# Reshaping an antibody against CusF

The binder covers a patch of β-strands and neighboring loops on CusF, a cation efflux system protein from Enterobacterales, where charged and hydrophobic side chains mingle. All structures here are modeled, so every effect on binding is a prediction rather than a measurement.

Target: MKKALQVAMFSLFTVIGFNAQANEHHHETMSEAQPQVISATGVVKGVDLESKKITIHHDPIAAVNWPEMTMRFTITPQTKMSEIKTGDKVAFNFVQQGNLSLLQDIKVSQ

Starting antibody Fv: VH: EVQLVESGGGLVQPGGSLRLSCAASGFTIGNYGIHWVRQAPGKGLEWVAAIYTSSGNTYYADSVKGRFTISADTSKNTAYLQMNSLRAEDTAVYYCSREAYDSDDEVWGQGTLVTVSS VL: DIQMTQSPSSLSASVGDRVTITCRASQDSDGLLAWYQQKPGKAPKLLIYSDKTRASGVPSRFSGSRSGTDFTLTISSLQPEDFATYYCQQHQGGAWTFGQGTKVEIK

A model of the two together, with the target as the first chain:
């Protein structure tokens, strides 16, 4: 079940392959799927800018069949974030890459 | 005063069924994740199932999927584990636990023994 | 799925020794790690949560750390009451995953 919740399609990559091409020299087809952006809410439990992680007790996230729980979310160079501190109620968006949840943006919501 | 008490364990034949209860007192289960964890004699801890009572979401270990069903009755403040098609390898002490959501407020029961034997 | 490989499976040590127990996750993940102590005939007791935070009442000789996919529980000076089996545990969505356990025996 948990692997099936990563099914999301967005076009960040151009798939350059015609069905008439029988060549197997293209390795980029393995990364053709654009991950689904997932929206969530929660309360910040910690910010660790050195390890680039924000710990959030998030509300249930139906898109990935996650219950309310506390987990880490990863800050990337592309993450759009406001000032965030422990205790803040936040709204955020992320994508999954393997077993990591990469923040797209995060902001105080209340 | 916060407690979880398991009951319903016993001796059962292979292929049989049992229903375990996890009765809570001192708190309301409707706001918590409730987990079942088992331990075979002389073996380590094995997670079995969880229910998050606010959402109703349930989760199962691969070893029990299709055979076990976790549920909760908030009016009785009790979680349940319905165990069907029991096998000898299901023999264990079964614990229930309240998830602590990144704190030390975790609660465990004392366990109930399930023995699956001819 | 993430597997937690715990080592060693058992060890013998003397009172006062430094004891180190390791869990390795098979893949990097966003899960938080907990450490439990279990004495014979008892339910597990939470020692460490969120990788390195001690639960209330846990002596300061217990510490947890994380380096990448490697998690370590350290007992800086083993005491007689520390004879027990220790487990690591990580979340995977709504599921839990336990390491196989490490039995610590006092010489």
């Amino acid at each position: 079940m948990k692997k099936a919740l990563q099914v999301a399609m967005f076009s960040l990559f151009t798939v350059i392959g015609f069905n008439a091409q029988a060549n197997e020299h293209h390795h980029e087809t393995m990364s053709e799927a654009q991950p689904q952006v997932i929206s969530a809410t929660g309360v910040v439990k910690g910010v660790d800018l050195e390890s680039k992680k924000i710990t959030i007790h998030h509300d249930p996230i139906a898109a990935v069949n996650w219950p309310e729980m506390t987990m880490r979310f990863t800050i990337t160079p592309q993450t759009k974030m406001s000032e965030i501190k422990t205790g803040d109620k936040v709204a955020f968006n992320f994508v999954q890459q393997g077993n990591l949840s990469l923040l797209q943006d995060i902001k105080v919501s209340q | 005063e916060v407690q979880l008490v398991e009951s319903g364990g016993g001796l059962v034949q292979p292929g049989g069924s049992l229903r375990l209860s996890c009765a809570a007192s001192g708190f309301t289960i409707g706001n918590y994740g409730i987990h079942w964890v088992r331990q075979a004699p002389g073996k380590g801890l094995e997670w079995v199932a969880a229910i998050y009572t606010s959402s109703g979401n349930t989760y199962y270990a691969d070893s029990v999927k299709g055979r076990f069903t976790i549920s909760a009755d908030t009016s009785k403040n009790t979680a349940y584990l319905q165990m069907n098609s029991l096998r000898a390898e299901d023999t264990a002490v079964y614990y229930c636990s309240r998830e602590a959501y990144d704190s030390d407020d975790e609660v465990w029961g004392q366990g109930t023994l399930v023995t699956v034997s001819s | 799925d993430i597997q937690m490989t715990q080592s060693p499976s058992s060890l013998s040590a003397s009172v006062g020794d430094r004891v180190t127990i390791t869990c390795r996750a098979s893949q990097d993940s966003d899960g938080l790690l907990a450490w439990y102590q279990q004495k014979p005939g008892k339910a597990p007791k939470l020692l460490i949560y969120s990788d390195k935070t001690r639960a209330s009442g846990v002596p300061s000789r217990f510490s947890g750390s994380r380096s990448g996919t490697d998690f370590t529980l350290t007992i800086s000076s083993l005491q007689p009451e520390d004879f027990a089996t220790y487990y690591c545990q990580q979340h995977q969505g709504g599921a839990w995953t336990f390491g196989q356990g490490t039995k610590v025996e006092i010489k």

Binder residues are marked HC (heavy chain) or LC (light chain), and unmarked residues belong to the target. Numbering is sequential along each chain. Each round modifies, and is compared with, the best design so far.

## Round 1

Q: LC Asp28, in CDR-L1, rests against Leu100. By your best estimate, does LC D28Y strengthen, weaken or preserve binding?

A: Weakens, by this estimate. The variant cannot be placed reliably, so any explanation is tentative, but a bulky ring may not fit here.

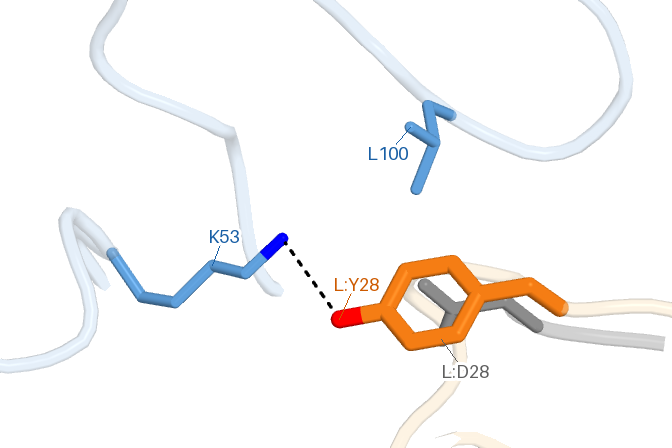
LC D28Y near Lys53 and Leu100, with the old side chain gray, the new one orange and target residues blue. The close-ups each come from a single predicted structure, whose polar contacts are dashed; the text counts only contacts that most of the models share.

## Round 2

Q: LC Asp28 touches Leu100, while LC Leu32 lies against Thr55, Thr70 and Arg72. How is binding affected by LC D28W/L32W?

A: Very negatively, in the prediction. No dependable pose emerges. Two indole rings may overcrowd CDR-L1, though neither can be blamed individually.

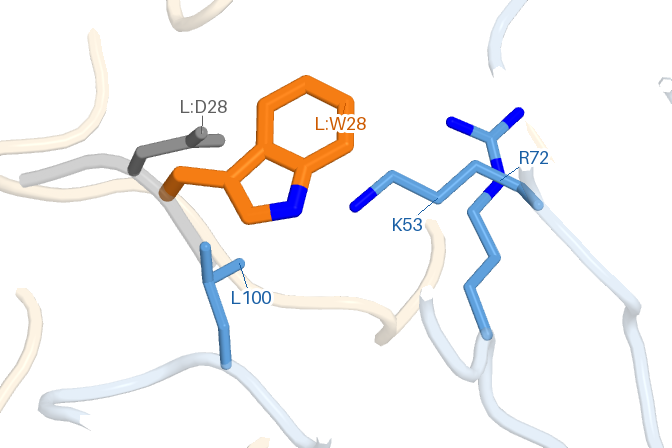
LC D28W near Lys53, Arg72 and Leu100, with the variant laid onto the earlier pose.

## Round 3

Q: HC Ser54, in CDR-H2, has no lasting target contact. May I ask whether HC S54K loosens the binder's hold?

A: No, the predicted hold becomes much firmer, and the replacement is kept. Lysine forms a salt bridge with Glu68, probably supplying the reach and charge this acidic loop favors. The pose also shifts: LC Lys52 pairs with Asp48, and HC Tyr59 loses its hydrogen bond to Asn65.

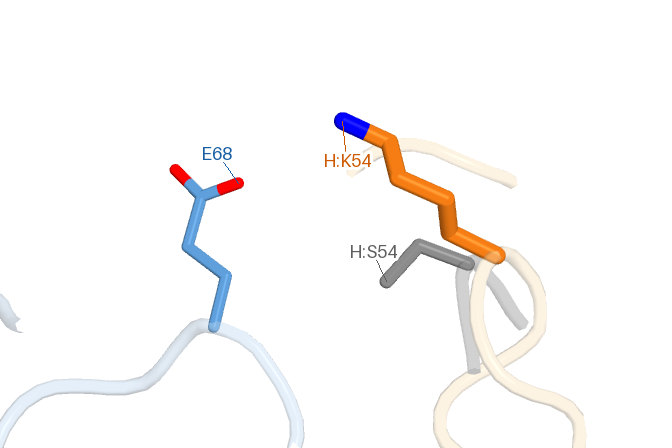
HC S54K and Glu68, with the old binder laid onto the new pose.

## Round 4

Q: The backbone of LC Ser29 hydrogen-bonds to Lys53. Does LC S29T reduce binding?

A: Yes, predicted binding falls sharply. Threonine loses that bond and only grazes Arg72, Asn99 and Leu100, while CDR-H2 gives up contacts with Asn65, Pro67 and Met69. Its branched side chain may distort CDR-L1.

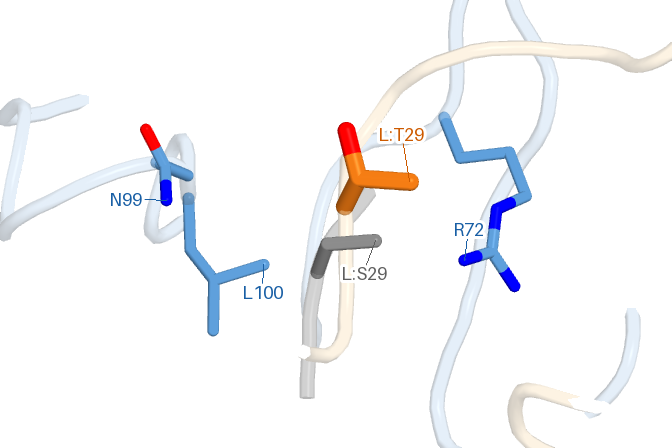
LC S29T beside Arg72, Asn99 and Leu100.

## Round 5

Q: HC Glu99, in CDR-H3, makes no steady contact, and LC Gly93, in CDR-L3, brushes Met69 and Met71. Should I worry about HC E99I/LC G93P?

A: No, the pair is predicted to enhance binding, and both are kept. LC Pro93 nestles against Trp66, Met69 and Met71, while HC Ile99 stays off the target. Proline plausibly fills a hydrophobic patch and stiffens its loop, but the credit cannot be divided.

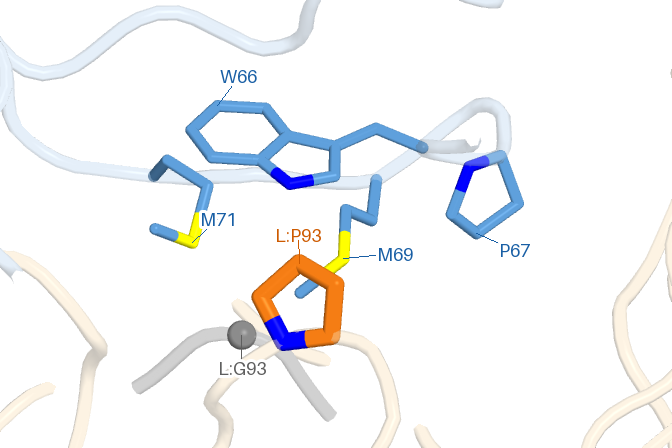
LC G93P with Trp66, Pro67, Met69 and Met71.

## Round 6

Q: HC Lys54 now leans on Glu68, and LC Gly31 skims Met71 and Arg72. Would you expect HC K54R/LC G31R to strengthen, weaken or preserve binding?

A: Preserve it, by this estimate, so neither is kept. HC Arg54 forms a salt bridge with Asp59 and touches Pro60 and Glu68, while LC Arg31 reaches Trp66 and Met71. Losses may offset these gains, including the salt bridge between LC Asp51 and Arg72.

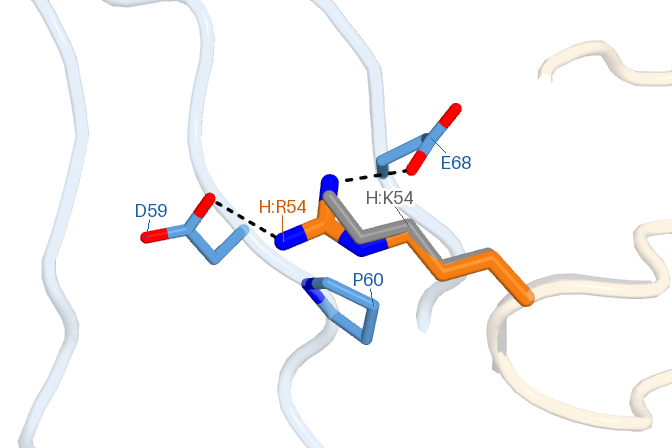
HC K54R with Asp59, Pro60 and Glu68.

## Round 7

Q: HC Tyr101, in CDR-H3, covers Met69 and Thr70. What does HC Y101E do to binding?

A: Very little, in the model, and tyrosine stays. Glutamate keeps the Met69 contact but loses Thr70, while HC Lys54 gains a salt bridge with Asp59. The ring appears dispensable.

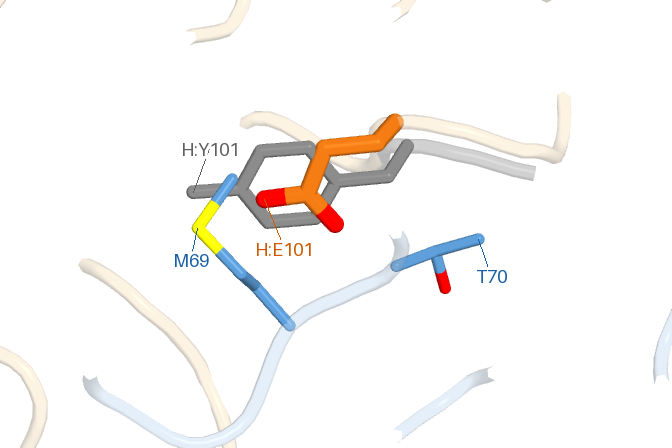
HC Y101E beside Met69 and Thr70.

## Round 8

Q: HC Tyr59, in CDR-H2, currently hydrogen-bonds to the Asn65 backbone and sits against Pro67. Does HC Y59W loosen the hold?

A: Yes, the predicted hold is greatly reduced. Tryptophan keeps neither contact, the pose shifts, and CDR-H2 loses contacts with Pro60 and Glu68. Tyrosine probably suits this loop because it combines a flat ring with a well-placed hydroxyl.

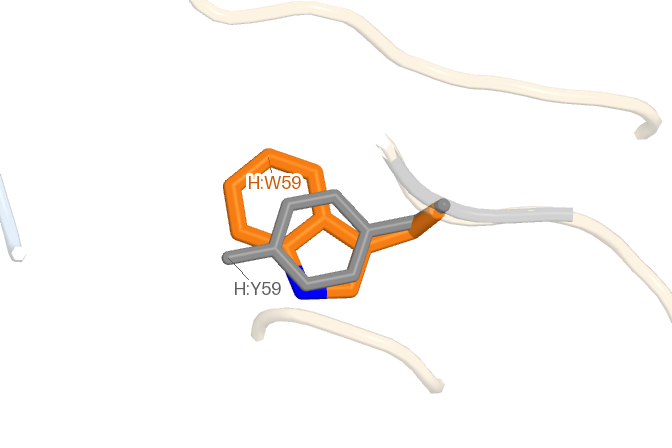
HC Y59W, with the old binder laid onto the new pose and no target residue close enough to draw.

## Round 9

Q: LC Pro93 contacts Trp66, Met69 and Met71. Does LC P93M reduce binding?

A: Yes, the model predicts a large reduction. The new side chain retains only Trp66. Hydrophobicity alone seems insufficient: proline's compact shape or backbone constraint probably matters.

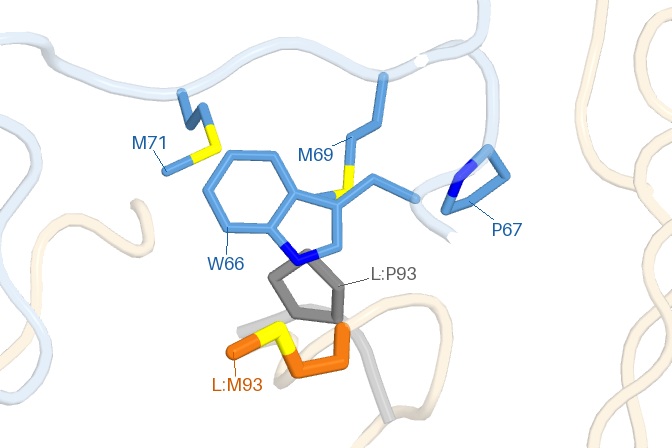
LC P93M among Trp66, Pro67, Met69 and Met71.

## Round 10

Q: LC Leu32 presses against Thr70 and Arg72. Should I worry about LC L32G?

A: Yes, binding is predicted to worsen greatly. Glycine loses both contacts, probably leaving a gap over the strand and making CDR-L1 floppier.

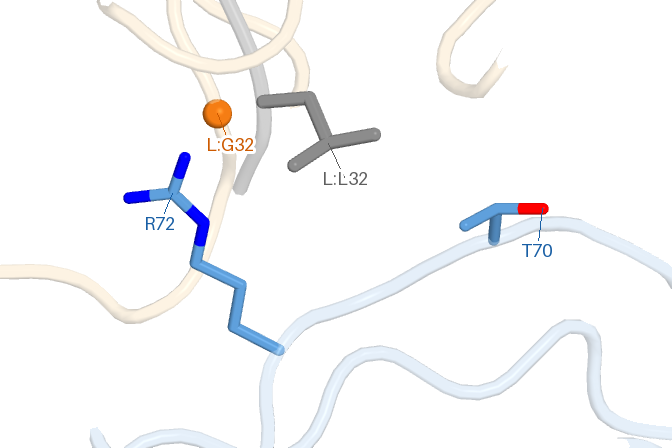
LC L32G beside Thr70 and Arg72.

## Round 11

Q: LC Gly31 only brushes Met71 and Arg72. Do you estimate that LC G31Y strengthens, weakens or preserves binding?

A: Strengthens, by this estimate, and it is carried forward. The ring settles against Met71 and Asn99, apparently filling unused space. Arg72 trades its salt bridge with LC Asp51 for one with LC Asp30 and gains a hydrogen bond with the LC Ser29 backbone. Similar rearrangements brought no gain in round 6, which points to the ring itself.

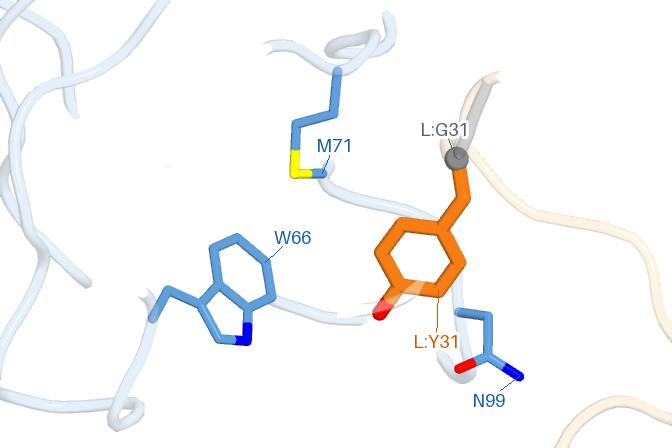
LC G31Y with Trp66, Met71 and Asn99.

## Round 12

Q: LC Asp30 forms salt bridges with Lys53 and Arg72, touches Leu100, hydrogen-bonds to Thr74 and Ser101, and pairs backbone to backbone with Arg72 and Asn99. How is binding affected by LC D30T?

A: It isn't, really, in the prediction, and aspartate stays. Threonine loses the salt bridges but preserves the backbone pairing, hydrogen-bonds to Ser101 and touches Trp66. LC Asp28 picks up a salt bridge with Arg72, which may compensate.

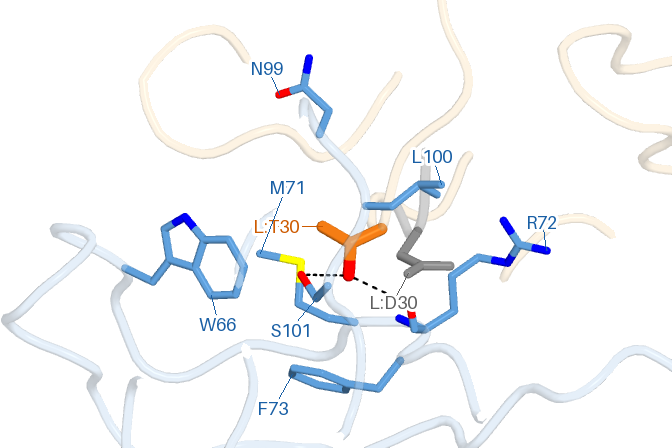
LC D30T with Trp66, Arg72, Asn99 and Ser101 among the surrounding residues.

## Round 13

Q: HC Lys54 lies against Glu68. Does HC K54R, on its own, loosen the hold?

A: No, the predicted hold is essentially unaffected, and lysine stays. Arginine keeps the Glu68 contact and adds a salt bridge with Asp59. Either long, positive side chain seems to suit these acidic loops.

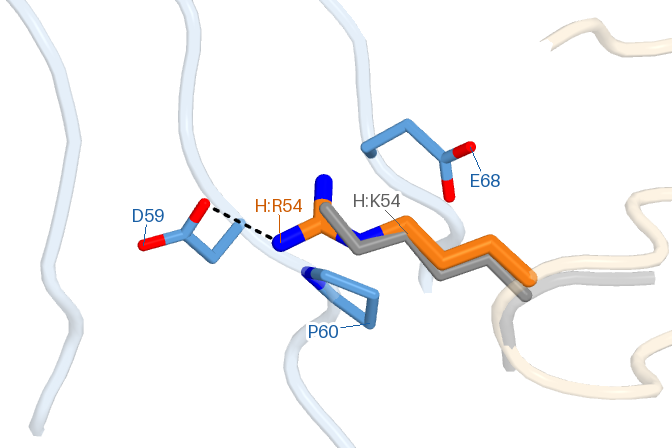
HC K54R near Asp59, Pro60 and Glu68.

## Round 14

Q: LC Asp51, in CDR-L2, no longer has a steady target contact. Does LC D51R reduce binding?

A: Yes, it reduces predicted binding. The new arginine sits close to Arg72, which loses its contact with framework residue LC Arg66. Repulsion between positive charges is the likely cause.

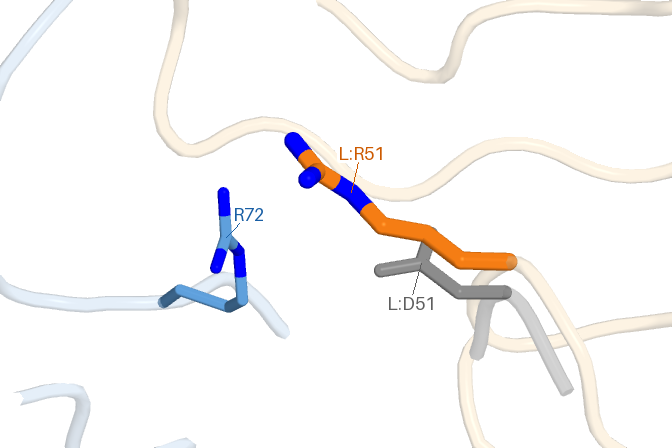
LC D51R and Arg72.

## Round 15

Q: LC Asp28 now only grazes Arg72, Asn99 and Leu100. Should I worry about LC D28E?

A: No, it seems to leave predicted binding alone, and it is not adopted. Glutamate lightly touches Asn99 and Leu100. This peripheral position apparently accepts a longer acid more readily than the rings tried earlier.

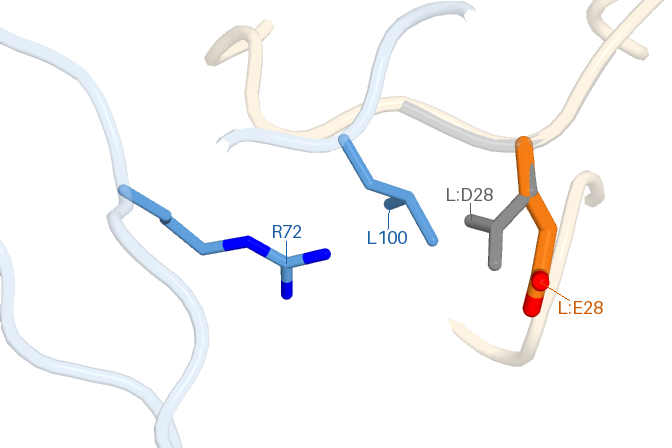
LC D28E near Arg72 and Leu100.

## Round 16

Q: LC Asp30 retains its salt bridges to Lys53 and Arg72 and its hydrogen bonds. Would you expect LC D30Y to strengthen, weaken or preserve binding?

A: Weaken it greatly, by this estimate. The backbone pairing survives and the ring meets Trp66, Met71 and Asn99, but the pose shifts and LC Tyr31 and LC Leu32 both lose Met71. Since threonine is tolerated, bulk is a likelier cause than lost charge.

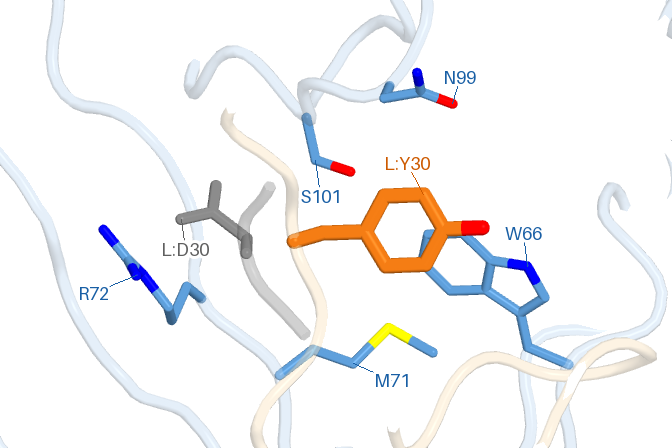
LC D30Y with Trp66, Met71, Arg72, Asn99 and Ser101, the old binder laid onto the new pose.

## Round 17

Q: LC Lys52, in CDR-L2, has no lasting contact at this stage. How is binding affected by LC K52Y?

A: Hardly at all, in the model, and lysine stays. Tyrosine also fails to engage the target, suggesting that this position contributes little.

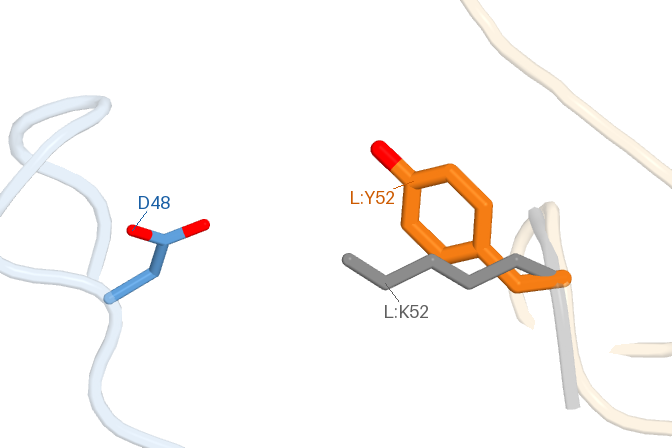
LC K52Y and Asp48.

## What CusF wants from a binder

The best design overall comes from round 11 and carries HC S54K/E99I and LC G31Y/G93P. Its interface is modeled with confidence, and its predicted binding is far better than the starting antibody's.

Final design: VH: EVQLVESGGGLVQPGGSLRLSCAASGFTIGNYGIHWVRQAPGKGLEWVAAIYTKSGNTYYADSVKGRFTISADTSKNTAYLQMNSLRAEDTAVYYCSRIAYDSDDEVWGQGTLVTVSS VL: DIQMTQSPSSLSASVGDRVTITCRASQDSDYLLAWYQQKPGKAPKLLIYSDKTRASGVPSRFSGSRSGTDFTLTISSLQPEDFATYYCQQHQPGAWTFGQGTKVEIK

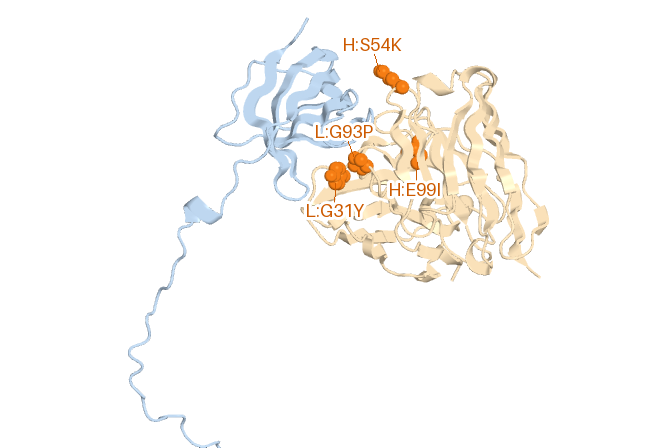
The final complex, with the target pale blue, the binder pale orange and side chains that differ from the start as orange spheres.

Along the Thr70–Arg72 strand and nearby Asn99, the predictions favor a closely fitted CDR-L1: serine at LC 29, a small polar residue (aspartate or threonine) at LC 30, tyrosine at LC 31 and leucine at LC 32. Against hydrophobic Trp66 and Met69, they favor proline at LC 93. On the target's loops, they favor lysine or arginine at HC 54 near Glu68, and tyrosine at HC 59 for Asn65 and Pro67. HC 101 and LC 52 appear more forgiving.

The predictions argue against aromatic bulk at LC 28 or LC 30, branching at LC 29, methionine at LC 93, tryptophan at HC 59, stripping the side chain from LC 32, and a positive charge at LC 51 beside Arg72.